# Side-chain replacements in a nanobody directed at a NUDIX domain protein

The target was a NUDIX domain-containing protein from Eubacteriales. The site comprised a helical face bearing Q53, E57, F61 and E62, the following loop and strand from G65 to V71, and a second loop around E108.

Target sequence: MEYDCFIQKGNYYFRYRTGAIILRGREMLFVQNDLGGYYYMIGGAVHLGETSQACIEREVFEETGVPCKPVRCGIICENFFEGDRLDERICGMHCHVMEFYYLMEVPEGSAFAEETDTGEKLIWLPLDELDKYDVRPVMLKTKLKEAIDGGAVLHVVNQDIGSDT

Starting nanobody (VHH) sequence: QVQLQESGGGLVQPGGSLRLSCAASGSISRFSLVGWYRQPPGKQREWVATISSRDLTGYADSVKGRFAISRDNAKNTVYLQMNDLKPEDTAVYYCNAFRGFSDSWGQGTQVTVSS

Predicted structure:
Amino acid sequence: MEYDCFIQKGNYYFRYRTGAIILRGREMLFVQNDLGGYYYMIGGAVHLGETSQACIEREVFEETGVPCKPVRCGIICENFFEGDRLDERICGMHCHVMEFYYLMEVPEGSAFAEETDTGEKLIWLPLDELDKYDVRPVMLKTKLKEAIDGGAVLHVVNQDIGSDT
Amino acid sequence: QVQLQESGGGLVQPGGSLRLSCAASGSISRFSLVGWYRQPPGKQREWVATISSRDLTGYADSVKGRFAISRDNAKNTVYLQMNDLKPEDTAVYYCNAFRGFSDSWGQGTQVTVSS
């Protein structure tokens, strides 16, 4: 039996997740969420006893059928956001997610389908046009190129605390 | 550190079948993904088929419906059943098991499809 690394207490929710930076030329692969329509990276929850590298290998293969390999970690993100009201599992929750984002190598001879294993759309977005899209977490719009071009792991805190300031 | 050894290659006529085997010196269940790659003459090595630790399978479009990957954890062996072989399937076939940033590769076995 496989268990996610998570803690929930009251309306506070912690998870440990990973995401995949998959490139084709100047485009990056995203999933379009079928509830809210926003764009996010392929990824998923890390299991107890599983490394984040093993997790992202598993998640990408499960969701796309393509055996991508992590090349290096580009970003470690502490991601704080309020749960989407359309998602009954996290509605009203204060979400705190530790996320590792890996640059991935796509094997020669492969091709991505138009949908994930659960039917959400896979779409290539131009890296220089991300401002036009509801990409989450929002820090990707400003940090992704640095992570791709640099050699060091970027540590980022993403606080999706509202505009009521 | 897991040693991989392929076998079962050979010469076959178009439309024929072969079964490749990949024997591992240790447990293959430790790897997230185990699979087959091939290198055609004068070309880059390309992905063929992969099986996960939960028996989920994936195939390159060029072999889908003709090739089947399976494994036997008790024997630490992965199989590639190749049916309806075509001249373009001619290549050296490599077994691969990978985990994180490092790979284990076999030495390869030659498959030649010739009329």

Residues were numbered sequentially along each chain, without an antibody numbering scheme. All structures and binding effects were computed rather than measured.

In the starting model, binder L33, T50, S52 and L56 gathered around target F61, while framework residues E46 and W47 met the target's E108 loop. Binder CDR3 extended from target E57 across the strand containing K69.

## Design 1. L33->V/L56->I

The predicted effect of L33->V/L56->I was a large loss of affinity. Binder L33 in CDR1 had rested on target F61 and P67, and L56 in CDR2 on F61 and E62. The variant yielded no reliable pose. Both replacements branch closer to the backbone than leucine and may have fitted poorly around F61, but their effects could not be separated. The starting design remained the running best.

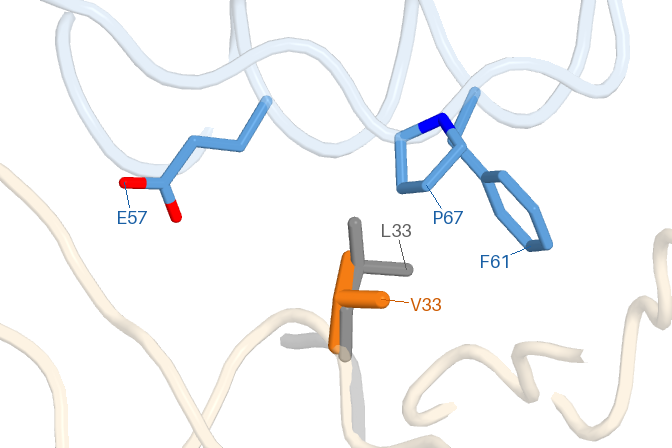
Binder L33->V near target E57, F61 and P67, with the old side chain gray, the new one orange and target residues blue. Throughout, dashed lines are the polar contacts of just the one model drawn; the text goes by what most predictions agree on, which may be fewer bonds.

## Design 2. S32->T

S32->T in CDR1 was expected to raise affinity. Serine had only grazed target A54 and E57, whereas threonine hydrogen-bonded to E57 and lay against E57 and R58. Its added methyl group plausibly filled space against the helix while orienting the hydroxyl. Binder Q44 also gained contact with target E108. This design became the running best.

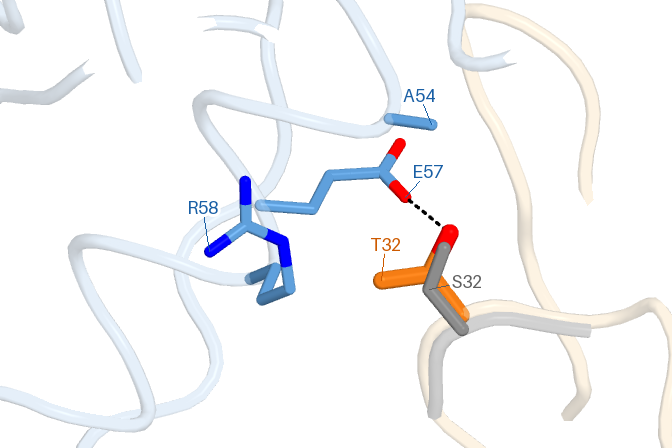
Binder S32->T beside target A54, E57 and R58.

## Design 3. L33->P

The L33->P variant's computed affinity sank far below the running best. No dependable pose emerged to replace the one in which leucine met target F61 and P67. Proline has little reach and no backbone NH, so it may have both vacated this hydrophobic patch and distorted CDR1. Leucine was retained.

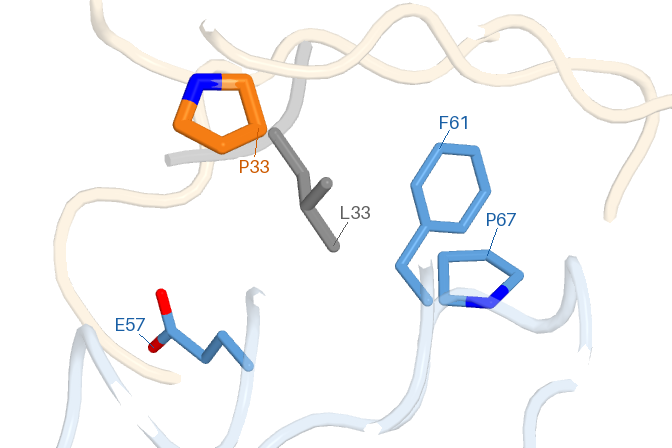
Binder L33->P, overlaid on the earlier pose, with target E57, F61 and P67.

## Design 4. G58->W

For the G58->W variant, predicted binding strength shrank sharply. This CDR2 glycine had sat at the edge of contact with target F61 and G65, and the variant could not be placed with confidence. A bulky indole probably had no room so close to the target backbone. The replacement was discarded.

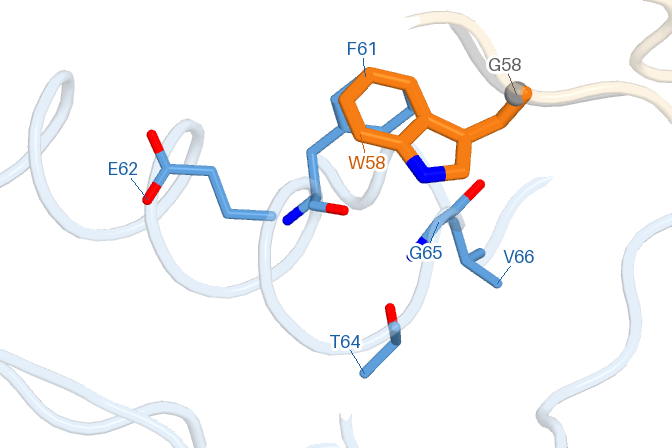
Binder G58->W, overlaid on the earlier pose, with target F61, E62 and T64 to V66.

## Design 5. T50->I

Where T50->I was made, modelled affinity fell steeply. The CDR2 threonine had nestled against target F61 and P67, but isoleucine gave no credible complex. Although a nonpolar residue might seem suited to these partners, the space may have been too tight for it, or the hydroxyl may have supported the binder's own structure. Threonine stayed.

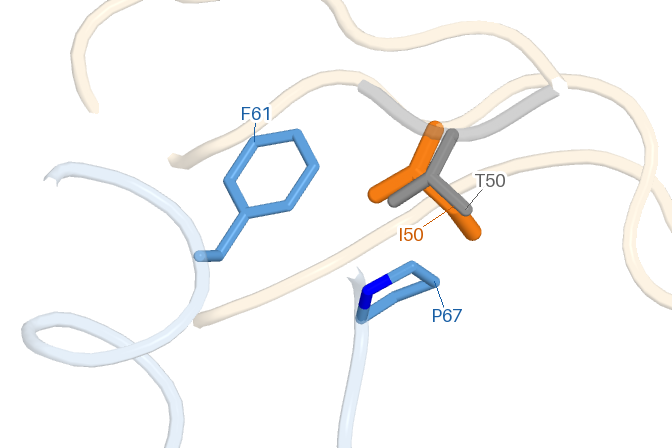
Binder T50->I next to target F61 and P67.

## Design 6. T32->L/D103->N

The prediction for T32->L/D103->N was no real difference in affinity. Leucine gave up the hydrogen bond to target E57 and the contact with R58, settling against A54 and E57. In CDR3, asparagine lost aspartate's salt bridge and only brushed target K69, while binder F98 gained contact with target P67. New packing may have offset the lost polar interactions. Neither replacement was carried forward.

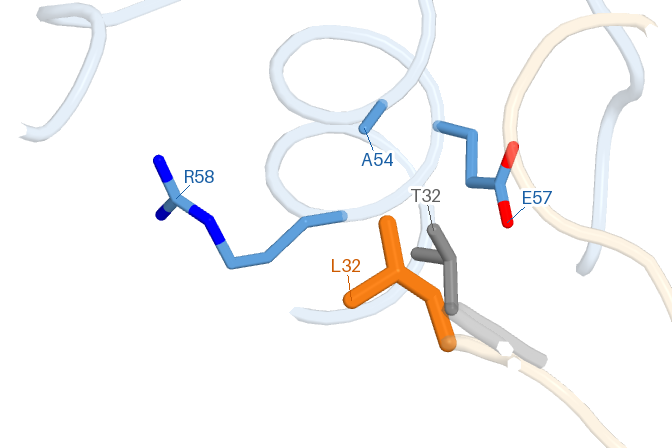
Binder T32->L beside target A54, E57 and R58.

## Design 7. R54->N

R54->N in CDR2 was expected to lower affinity greatly. Arginine had formed a salt bridge with target E62, despite lying near the like-charged R58. The asparagine variant had no well-defined pose. A short, neutral side chain probably could neither reach nor complement the nearby acidic groups, and arginine was kept.

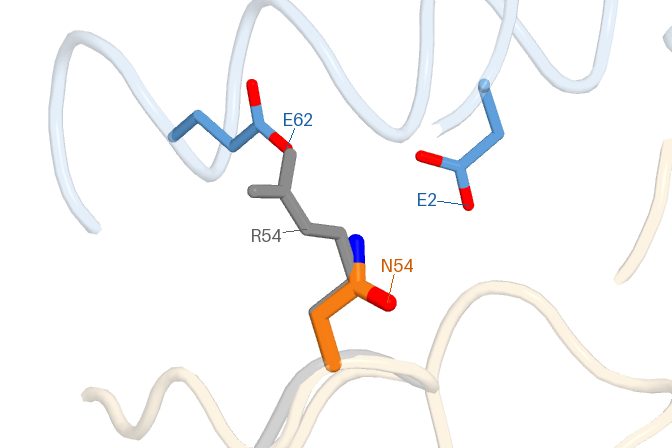
Binder R54->N, overlaid on the earlier pose, with target E2 and E62.

## Design 8. T32->K/T57->V

The T32->K/T57->V variant's predicted affinity dropped far beneath the running best. Binder T32 had engaged target E57 and R58, whereas T57 in CDR2 had scarcely reached target F61. No trustworthy pose was obtained. Lysine might have been repelled by R58, or valine might have unsettled CDR2, but neither was tested alone. Both were set aside.

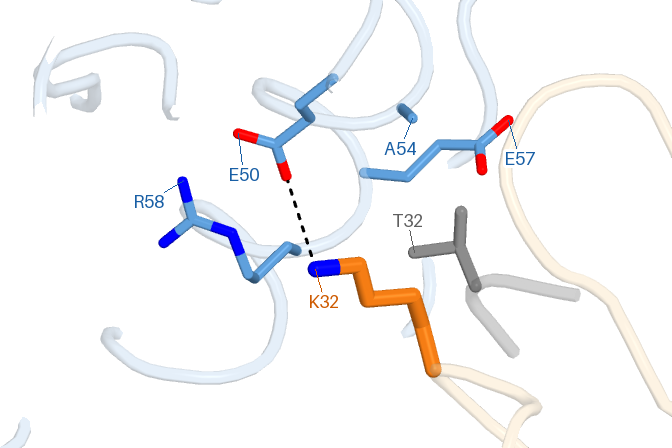
Binder T32->K among target E50, A54, E57 and R58.

## Design 9. F98->Y

For the F98->Y variant, computed binding strength grew. The CDR3 ring kept its contacts with target E57 and K69, added P70, and formed a hydrogen bond to the P70 backbone. The hydroxyl apparently supplied a polar anchor without sacrificing aromatic packing. This design, carrying T32 and Y98, became the running best.

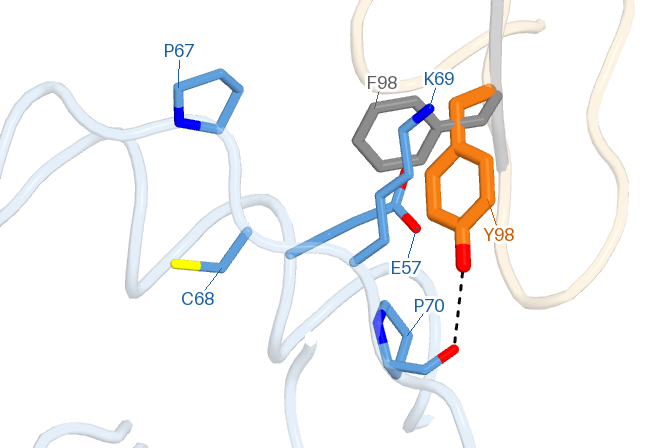
Binder F98->Y with target E57 and P67 to P70.

## Design 10. L33->I

Where L33->I was made, predicted affinity declined sharply. Isoleucine still touched target F61 but lost P67, and a new contact between binder R99 and target A54 did not compensate. Because the two side chains are isomers, the result pointed to shape, with branching near the backbone probably preventing contact with both partners. Leucine was again retained.

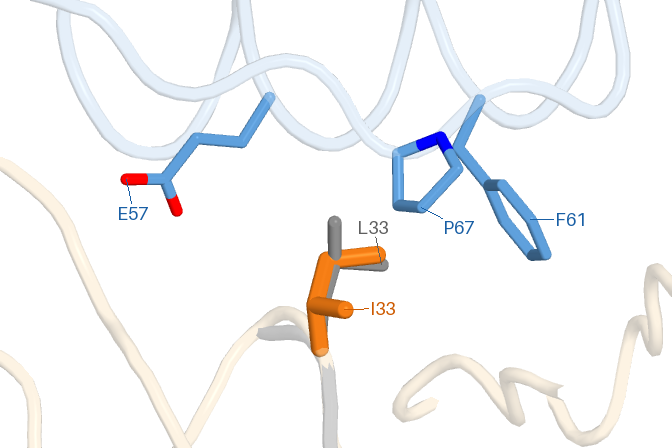
Binder L33->I near target E57, F61 and P67.

## Design 11. F101->V

The computed effect of F101->V was a loss of affinity. This CDR3 phenylalanine had spread across target Q53, P70, V71, R72 and Y102, while valine made no persistent contact with the target. The smaller side chain was presumably unable to reach into this patch. The running best was unchanged.

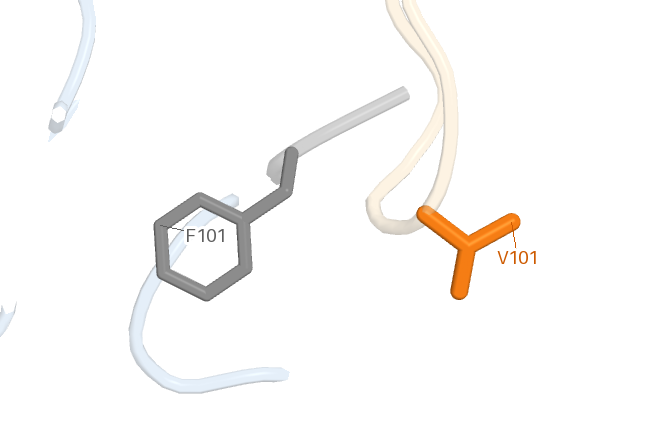
Binder F101->V, with the old binder overlaid on the new pose and no target residue close enough to be drawn.

## Design 12. G58->P

G58->P was expected to weaken binding severely. The slight contacts of glycine with target F61 and G65 gave way to an uncertain pose. Together with the tryptophan result, this suggested a need for glycine's small size or backbone freedom, even though it contributed little direct contact. Glycine was kept.

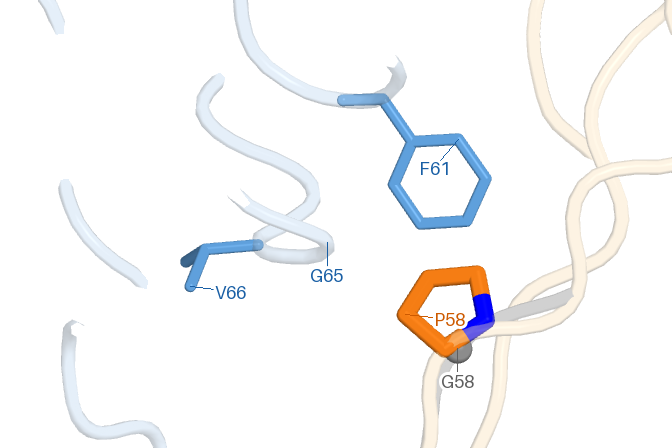
Binder G58->P, overlaid on the earlier pose, with target F61, G65 and V66.

## Design 13. R54->Y

The R54->Y variant's modelled affinity fell below the running best. Tyrosine lost the salt bridge to target E62, instead hydrogen-bonding to E2 and leaning on E2 and R58. Its reach may explain why it fared less poorly than asparagine, although these neutral contacts apparently did not replace a charge pair. It was not adopted.

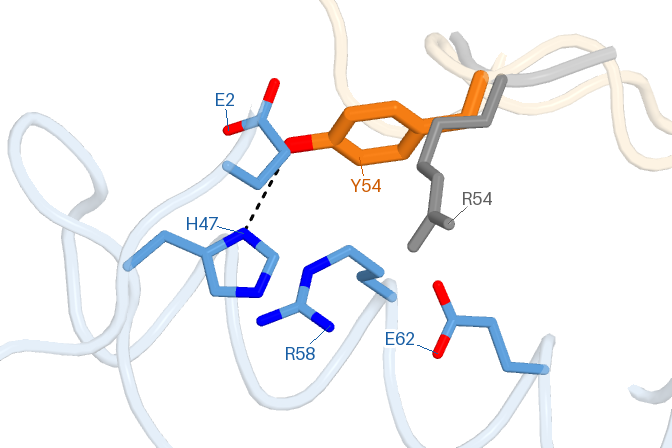
Binder R54->Y among target E2, H47, R58 and E62.

## Design 14. N96->R/D103->W

For the N96->R/D103->W variant, predicted binding strength diminished greatly. Both CDR3 residues had engaged target K69, N96 through a hydrogen bond and D103 through a salt bridge. The variant produced no convincing pose. Since design 6 had tolerated loss of that salt bridge, added bulk or a positive charge beside K69 seemed the likelier cause, though neither replacement was isolated. Both were dropped.

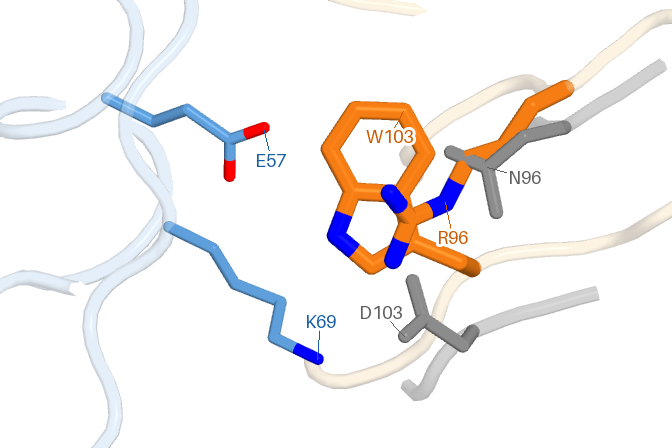
Binder N96->R/D103->W near target E57 and K69.

## Design 15. L33->Y/R54->K

Where L33->Y/R54->K was made, computed affinity climbed. Tyrosine preserved the packing on target F61 and P67, extended to C68 and K69, and hydrogen-bonded to the backbones of E57 and C68. Lysine exchanged the E62 salt bridge for one with target E2 and was no longer close to R58.

Elsewhere, binder Y98 gained a hydrogen bond to target E57 while G100 lost its own, and binder T32 and F101 lost contact with target R58 and V71, respectively. Tyrosine's reach and lysine's charge pairing could each have helped, so neither could be credited alone. Both were carried forward.

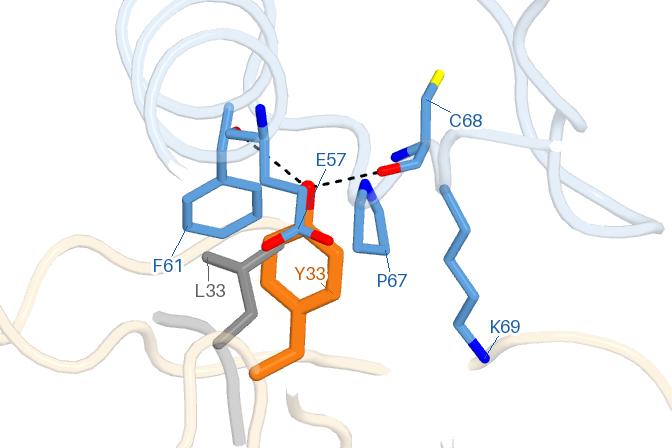
Binder L33->Y with target E57, F61 and P67 to K69.

## Final design

Design 15 was the overall best, combining S32->T/L33->Y/R54->K/F98->Y. It had a confidently modelled interface and was predicted to bind far better than the starting nanobody.

Final sequence: QVQLQESGGGLVQPGGSLRLSCAASGSISRFTYVGWYRQPPGKQREWVATISSKDLTGYADSVKGRFAISRDNAKNTVYLQMNDLKPEDTAVYYCNAYRGFSDSWGQGTQVTVSS

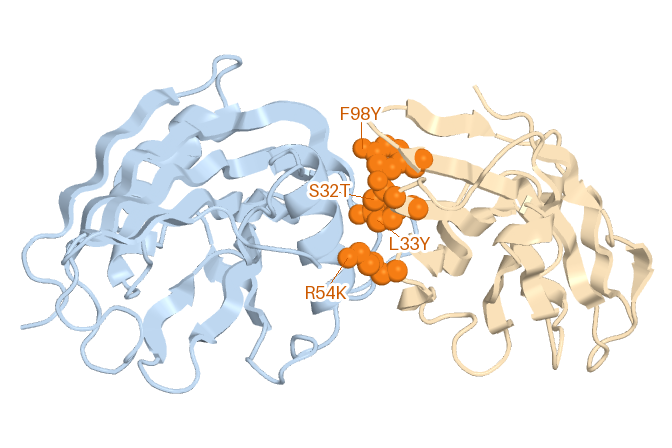
The final complex, with the target pale blue, the binder pale orange and side chains differing from the start shown as orange spheres.

## What the predictions favored

The predictions favored a binder that covered target F61 and P67 and added hydrogen bonds around them. Binder position 33 suited leucine or, alongside K54, tyrosine reaching the target backbone. Threonine at 32 and tyrosine at 98 combined packing with hydrogen bonds, both to target E57 in the final model. Position 54 preferred a long cation able to reach target E2 or E62, and position 101 a large aromatic ring near Q53 and P70. The framework contacts with the E108 loop persisted but were never varied.

The predictions argued against proline or beta-branched residues at binder position 33, isoleucine at 50, neutral residues at 54, bulk or rigidity in place of G58, and a small side chain at 101. Near target K69, they tolerated a design carrying asparagine at 103, but not the bulky pairing of R96 and W103.